Antibody mutations at the helical surface of a BlaI/MecI/CopY regulator

The surface covered by this antibody Fv is built from helices and mixes acidic and basic side chains with patches of leucine, isoleucine, methionine and alanine. It belongs to a BlaI/MecI/CopY family transcriptional regulator from Bacillota. All structures and binding outcomes described here were predicted by computer, and none was measured.

Target sequence: MEYKLGEIEMKFADLIWENEPITSGELAKRCEKALCWKKSTTYTILRRVCDRGLFRNDSGIVTSCVSKMEFLTKRSEQFVEDTFEGSLPRFLTAFTAGKRLSEREVAALKKIIEANSR

Starting design: VH: EVQLVQSGAEVKKPGASVKVSCKASGYTSDSVRTHWVRQAPGQGLEWIGGILPIIDTAKYRQKFQGRVTMTADTSTSTVYMELSSLRSEDTAVYYCARGDTEYGRSPRGYLMAVWGQGTLVTVSS VL: DVQVTQSPSSLSASVGDRVTITCRSSQSASFRKGLSTLSWYLHKPGKAPQLLIYEAFLQGSGVPDRFSGSGSGTDFTLTISSLQPEDFATYYCMQGLKSPPTFGQGTKVEIK

Predicted complex (target, then binder):
């Protein structure tokens, strides 16, 4: 499963995560208001995200298969795996190349590493 | 740096409504939830609700459901909270609060990194 | 709603003291090990609340090193290693994992 959504798809996903369980009709109304989408666009995108296994449409009742927190966590893991062969040190080396981390960023990273080493 | 500036103090009679504004200045994002939290005299902090402007979706604590409406005007970076059918127990300082881009781009559940100065709402006969 | 209880409700302390405040959430505030949406706030009368700690142990912007957080699951702690005059205030924890977000009842730290 690919944990990746474009900017517009992310807004659509947020509408589901914030309002689920939600009917597909009500979702279409909210998408029209918030995203200026036609109903047909909403149903097309809904089918697409359901086919990818991120959301489920059970006889017109839409729910998520993964929480937003889980989605974001998995997306970060997948990015590091796909781009840096799962190497956090390689990711951090690339991220910090040519730019110094602030004192606050250094302190936060140290705490994160310590919290997860135990 | 984000700052939140709220509208001024209000005095209302029971049964009236109040609408408090919260304007963000500096770099902001419509993808960050803006919360409303109040503190009545002698009480702790109480979450009222929050709005995510990019999708125009508000959620409210159950006890306020039906009396509160939160809206956003993204063109002015301003969020509003309207509380209707006011009672004396609604007398409180009302704060807006939101996440800060310094702590990342994505919303991270409920976090209140930056706070407005507060708006005193007094409900009395 | 998730119930959040702080202990103690109030305490008296002197400048230089080590202060520890605990926060118990009726449901886990941790999404998984190392990722907790629990935050701590400082609040003085007449001023806006100020974020001290987020994600259980990360310091907010401009927060002095004497403030630290720890814990996971349902039990969390705020520690002030050496209390300063400006630290006399009311402290709140908040669980932010489950909607609605809920604050503890507060812990008032007073001058002894």
């Amino acid at each position: 499963m690919e944990y990746k959504l474009g900017e517009i798809e992310m807004k659509f996903a947020d509408l589901i995560w914030e309002n689920e369980p939600i009917t597909s009709g009500e979702l279409a109304k909210r998408c029209e208001k918030a995203l200026c989408w036609k109903k047909s666009t909403t149903y097309t995108i809904l089918r697409r995200v359901c086919d990818r296994g991120l959301f489920r449409n059970d006889s017109g009742i839409v729910t998520s298969c993964v929480s937003k927190m889980e989605f974001l966590t998995k997306r970060s893991e997948q990015f590091v795996e796909d781009t840096f062969e799962g190497s956090l040190p390689r990711f951090l080396t690339a991220f910090t190349a040519g730019k110094r981390l602030s004192e606050r960023e250094v302190a936060a990273l140290k705490k994160i590493i310590e919290a997860n080493s135990r | 740096e984000v700052q939140l500036v709220q509208s001024g103090a209000e005095v209302k009679k029971p049964g009236a409504s109040v609408k408090v504004s919260c304007k963000a200045s500096g770099y902001t994002s419509d993808s960050v939830r803006t919360h409303w939290v109040r503190q009545a005299p002698g009480q702790g902090l109480e979450w009222i609700g929050g709005i995510l402007p990019i999708i125009d979706t508000a959620k409210y604590r159950q006890k306020f459901q039906g009396r509160v409406t939160m809206t956003a005007d993204t063109s002015t970076s301003t969020v509003y909270m309207e509380l209707s059918s006011l009672r004396s127990e609604d007398t409180a300082v009302y704060y807006c609060a939101r996440g800060d881009t310094e702590y990342g781009r994505s919303p991270r559940g409920y976090l209140m990194a930056v706070w407005g100065q507060g708006t005193l709402v007094t409900v009395s006969s | 709603d998730v119930q959040v209880t702080q202990s103690p409700s109030s305490l008296s302390a002197s400048v230089g003291d080590r202060v520890t405040i605990t926060c118990r959430s009726s449901q886990s505030a941790s999404f998984r090990k190392g990722l907790s949406t629990l935050s701590w706030y400082l609040h003085k009368p007449g001023k806006a609340p100020q974020l001290l700690i987020y994600e259980a142990f990360l310091q907010g912007s401009g927060v002095p090193d004497r403030f630290s957080g720890s814990g996971s699951g349902t039990d969390f702690t705020l520690t002030i290693s050496s209390l300063q005059p400006e630290d006399f205030a009311t402290y709140y924890c908040m669980q932010g994992l489950k909607s609605p977000p809920t604050f503890g009842q507060g812990t008032k730290v007073e001058i002894k």

Residues are numbered sequentially along each chain, not by an antibody numbering scheme. In the starting model, heavy-chain CDR-H1 and CDR-H2 lay against the target around Lys11, Glu18 and Lys33, while CDR-H3 reached target Arg104. Light-chain CDR-L1 covered the target helix from Met69 to Glu77, and CDR-L2 covered the stretch from Ala108 to Ala115. Each mutant was made from, and compared with, the best design so far.

The first mutant carried light-chain Phe57Val, and the modelled interface deteriorated sharply. In CDR-L2, the phenylalanine had rested on target Lys111, Ile112 and Ala115, whereas the mutant could not be placed reliably on the target. Valine is also hydrophobic, but it was probably too short to cover that patch of helix. The starting design was retained.

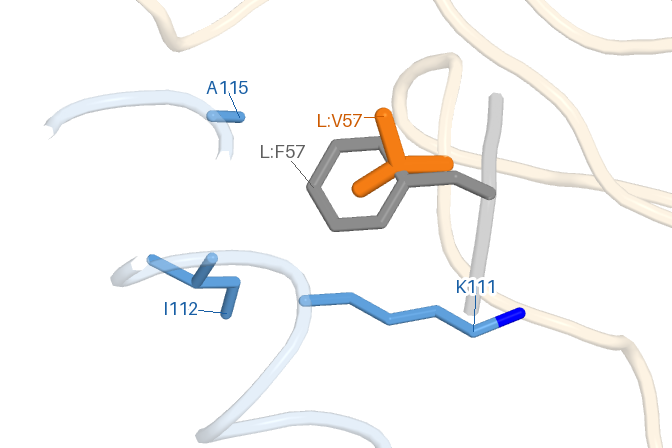
Light-chain Phe57Val beside target Lys111, Ile112 and Ala115, with the old side chain gray, the new one orange and target residues blue. Here and below, any dashes link polar atoms that lie close in one sampled model; some don't hold up in repeat predictions, and the text doesn't count them.

Heavy-chain Thr57Leu/Pro107Arg also caused a large deterioration. Thr57 in CDR-H2 had packed against target Glu18, and Pro107 in CDR-H3 had grazed target Leu72. No dependable pose emerged for the mutant. Leucine may have fitted poorly in polar surroundings, or losing proline may have changed the loop's shape, but the two effects could not be separated.

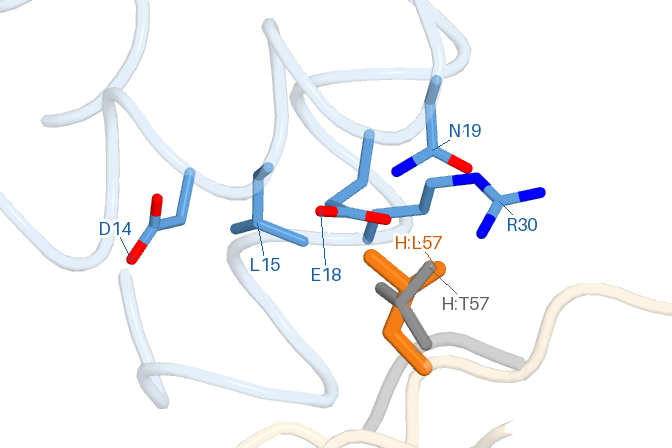
Heavy-chain Thr57Leu, overlaid on the earlier pose, with target Asp14, Leu15, Glu18, Asn19 and Arg30.

With heavy-chain Arg105Phe, the modelled interface improved. The CDR-H3 arginine had made no consistent contact, and the phenylalanine only brushed target Thr73. Elsewhere, light-chain Leu35 gained packing against target Met69, while light-chain Arg32 lost its salt bridge to target Glu77. The ring's faint contact hardly explained the gain, which may have come indirectly from removing an unpaired charge. This mutant became the best design so far.

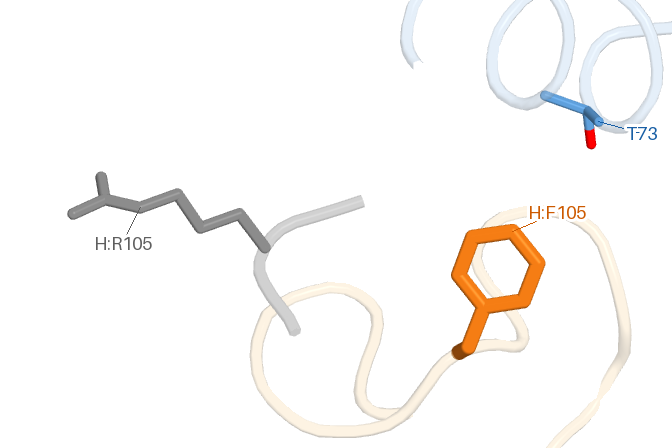
Heavy-chain Arg105Phe near target Thr73, with the earlier binder overlaid on the new pose.

At the same position, heavy-chain Phe105Thr left the modelled interface essentially unchanged. The glancing contact with target Thr73 disappeared, and threonine found no lasting partner. Since a small polar residue served about as well as the ring, the previous gain probably owed more to losing arginine than to adding phenylalanine. Phe105 stayed.

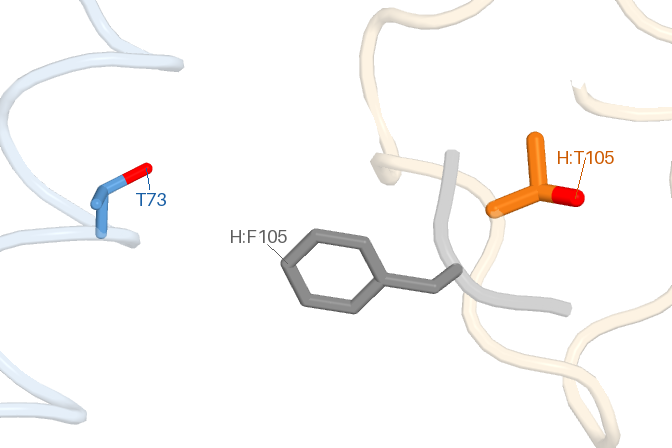
Heavy-chain Phe105Thr near target Thr73.

Next came heavy-chain Thr57Gln, with which the modelled interface deteriorated severely. Threonine had sat against target Glu18, and the glutamine mutant had no credible placement. This single mutation showed that the position was sensitive in its own right. Glutamine is polar and leucine is not, yet both are longer than threonine, suggesting that the site needed a compact side chain.

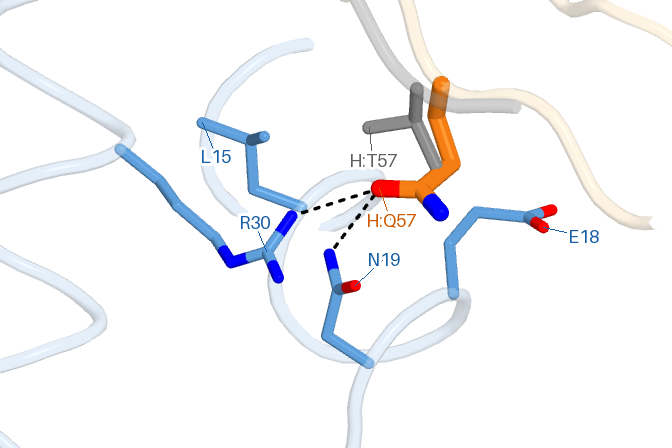
Heavy-chain Thr57Gln with target Leu15, Glu18, Asn19 and Arg30.

The mutant heavy-chain Phe105Asn/light-chain Ser61Pro made no appreciable difference. Phe105 had brushed target Thr73, and Ser61 in CDR-L2 had brushed target Arg104, but neither replacement held a contact. The salt bridge from light-chain Arg32 to target Glu77 returned without a net benefit. Both mutated positions appeared peripheral in this design, and neither mutation was kept.

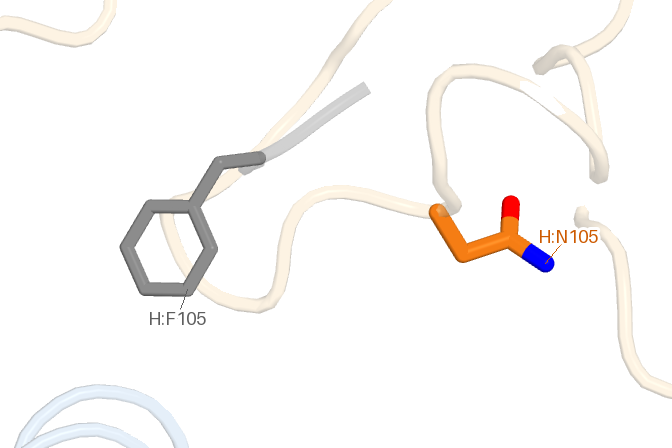
Heavy-chain Phe105Asn, with the earlier binder overlaid on the new pose and no target residue near enough to draw.

Heavy-chain Arg33Lys/Thr57Glu made the modelled interface much worse. Both original residues had engaged target Glu18, Arg33 through a salt bridge from CDR-H1 and Thr57 through packing, and the mutant's pose was uncertain. Lysine keeps the positive charge but lacks arginine's reach and forked hydrogen-bonding group, while a new glutamate could repel Glu18. Given the other results at heavy-chain position 57, the glutamate might have been enough, so the lysine's effect remained unknown.

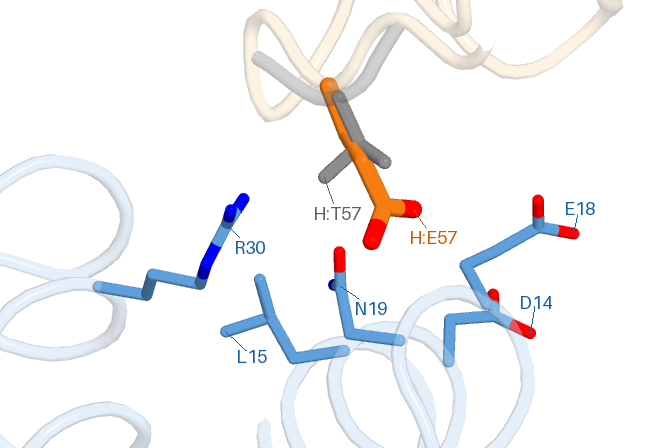
Heavy-chain Thr57Glu, overlaid on the earlier pose, with target Asp14, Leu15, Glu18, Asn19 and Arg30.

In CDR-L1, light-chain Phe31Tyr/Arg32Gly brought another steep deterioration. Phe31 had lain against target Met69 and Glu70, and Arg32 at this stage formed a hydrogen bond to target Asn116. The mutant gave no trustworthy pose from which to read new contacts. Tyrosine adds a hydroxyl that is costly to bury without a partner, and glycine removes a side chain and loosens the backbone. Either could have contributed.

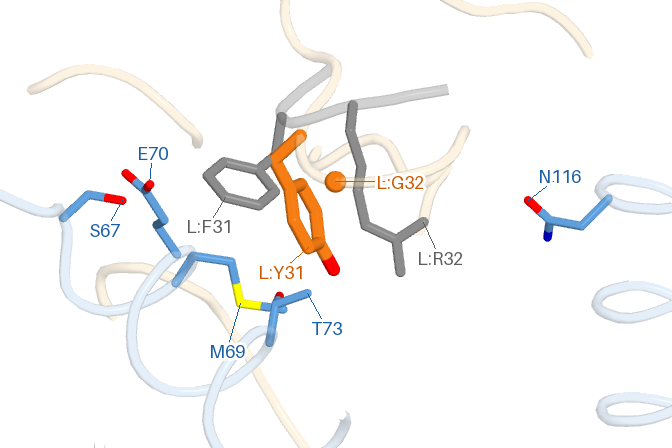
Light-chain Phe31Tyr/Arg32Gly with target Ser67, Met69, Glu70, Thr73 and Asn116.

The modelled interface held steady with light-chain Leu35Thr. Leucine's packing against target Met69 gave way to a marginal contact between threonine and target Asn116. That packing had appeared alongside heavy-chain Arg105Phe, but it seemed dispensable: a contact that arrives with an improvement need not be its cause. Leu35 was retained.

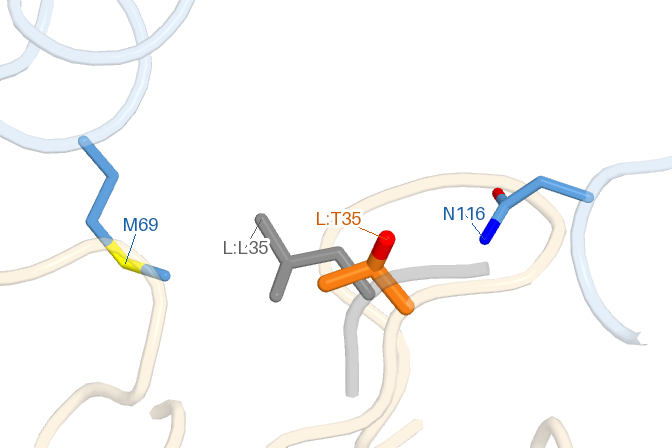
Light-chain Leu35Thr with target Met69 and Asn116.

Heavy-chain Ile55Tyr was likewise neutral. In CDR-H2, isoleucine had packed against target Asp14, Leu15 and Glu18, and tyrosine kept Asp14 and Leu15. Salt bridges formed from heavy-chain Glu102 to target Arg104 and from light-chain Arg32 to target Glu77, and Arg32 also met target Thr73. However, heavy-chain Ile54 lost its contact with target Lys11. The gains and losses may have cancelled, and the mutation was set aside.

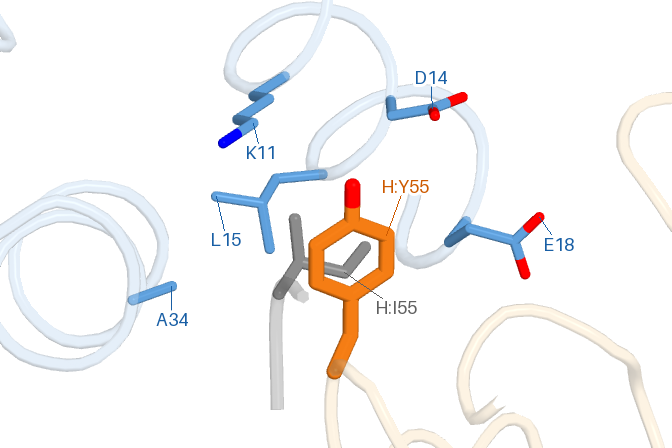
Heavy-chain Ile55Tyr with target Lys11, Asp14, Leu15, Glu18 and Ala34.

With heavy-chain Ile55Phe, the modelled interface again stayed level. The ring kept isoleucine's partners and added target Lys11, which heavy-chain Ile54 gave up. Light-chain Arg32 once more engaged target Thr73 and Glu77. Position 55 therefore seemed to accept aromatic bulk without profiting from it, and isoleucine remained.

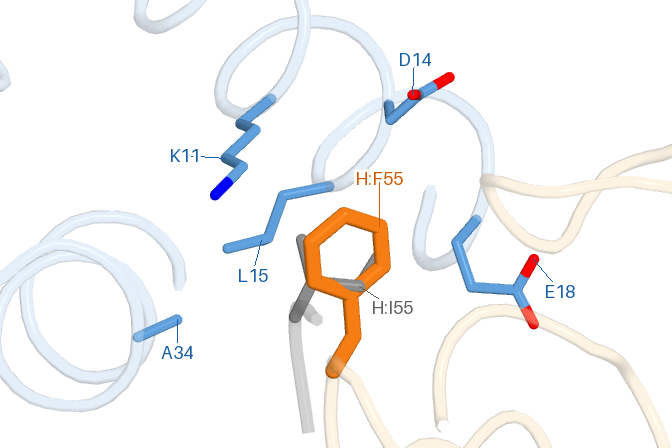
Heavy-chain Ile55Phe with target Lys11, Asp14, Leu15, Glu18 and Ala34.

On either side of that position, heavy-chain Ile54Tyr/Asp56Trp improved the modelled interface greatly. Tyr54 preserved the packing against target Lys11 and added both packing and a hydrogen bond with target Asp14. Trp56 exchanged aspartate's salt bridge to target Lys33 for packing against the same lysine, and heavy-chain Lys59 gained a salt bridge to target Glu18. Lysine's long hydrocarbon stem can support an aromatic ring, which may explain why this charged surface suited them. Neither mutation was tested alone, and both were carried into the new best design so far.

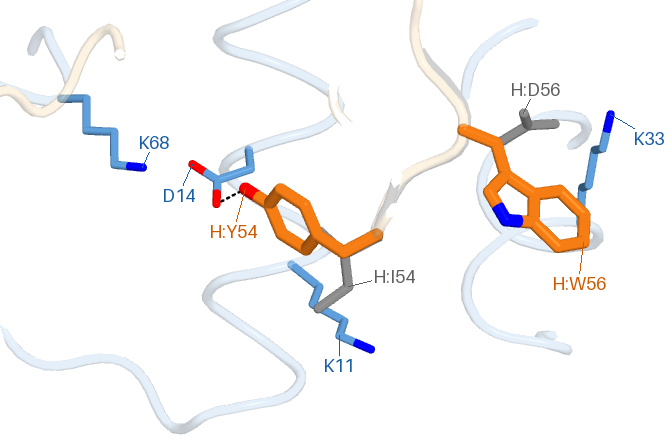
Heavy-chain Ile54Tyr/Asp56Trp with target Lys11, Asp14, Lys33 and Lys68.

Light-chain Phe31Tyr/Lys33Asn followed, and the modelled interface deteriorated. Tyr31 still met target Met69 but lost Glu70. Light-chain Lys33 had skimmed target Ala115, Asn116 and Ser117, whereas the shorter asparagine skimmed only Asn116. Both mutants containing Phe31Tyr had now fared poorly, casting suspicion on the hydroxyl, although each had a second mutation that could have been responsible. The pair was dropped.

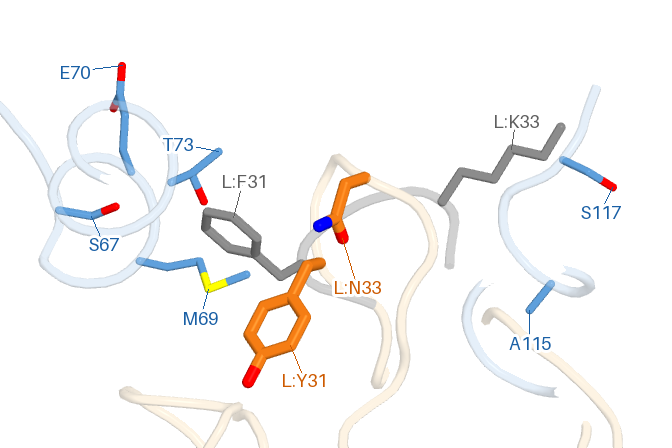
Light-chain Phe31Tyr/Lys33Asn with target Ser67, Met69, Glu70, Thr73, Ala115 and Ser117.

In the same loop, light-chain Gly34His/Thr37Leu improved the modelled interface. Glycine had made only fleeting contact with target Ala115 and Asn116, and histidine packed against Asn116. Leucine similarly turned threonine's slight contact with target Met69 into packing, a natural match of nonpolar side chains. Heavy-chain Tyr103 settled against target Arg104, light-chain Phe31 reached target Thr73, and light-chain Arg32 formed a salt bridge with target Glu70, while heavy-chain Lys59 lost its bridge to target Glu18. The larger side chains plausibly filled gaps, though their separate contributions were unresolved. Both were kept.

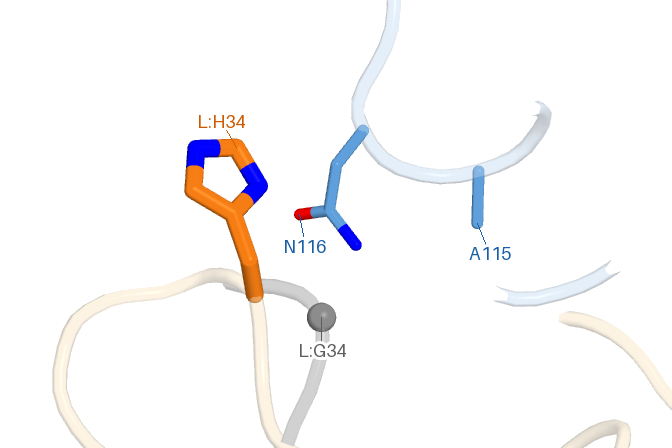
Light-chain Gly34His with target Ala115 and Asn116.

The best design overall combined heavy-chain Ile54Tyr/Asp56Trp/Arg105Phe with light-chain Gly34His/Thr37Leu. Its interface was predicted with confidence and was greatly improved over that of the starting design.

Final design: VH: EVQLVQSGAEVKKPGASVKVSCKASGYTSDSVRTHWVRQAPGQGLEWIGGILPYIWTAKYRQKFQGRVTMTADTSTSTVYMELSSLRSEDTAVYYCARGDTEYGFSPRGYLMAVWGQGTLVTVSS VL: DVQVTQSPSSLSASVGDRVTITCRSSQSASFRKHLSLLSWYLHKPGKAPQLLIYEAFLQGSGVPDRFSGSGSGTDFTLTISSLQPEDFATYYCMQGLKSPPTFGQGTKVEIK

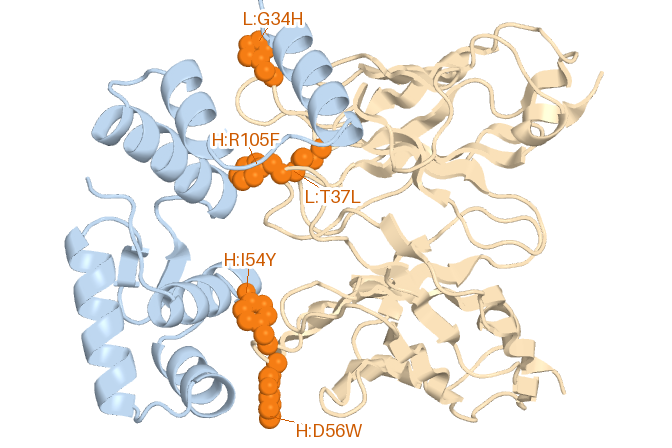
The whole final complex, with the target pale blue, the binder pale orange and side chains that differ from the start as orange spheres.

Around target Glu18, the predictions favored keeping the heavy-chain Arg33 salt bridge and the compact Thr57, joined in the final model by heavy-chain Leu52, Lys59 and Arg108. Against target Lys11, Asp14 and Lys33, they favored the aromatic pair of heavy-chain Tyr54 and Trp56, with isoleucine or an aromatic residue between them. Heavy-chain Glu102 and Tyr103 supplied an opposite charge and a ring for target Arg104.

Around target Met69, the preferred design offered a nonpolar cover of light-chain Phe31 and Leu37 and heavy-chain Phe105 and Pro107, although position 105 had earlier tolerated small polar residues. Light-chain Arg32 paired with target Glu70 and Glu77, and light-chain His34 met target Asn116. The target helix bearing Ile112 was best served by large hydrophobic side chains, light-chain Phe57 and Leu58.

The predictions argued against shrinking light-chain Phe57, lengthening heavy-chain Thr57 or leaving arginine at heavy-chain position 105. Less certainly, because those mutations came in pairs, they also discouraged altering light-chain positions 31 to 33 or heavy-chain Arg33 and Pro107.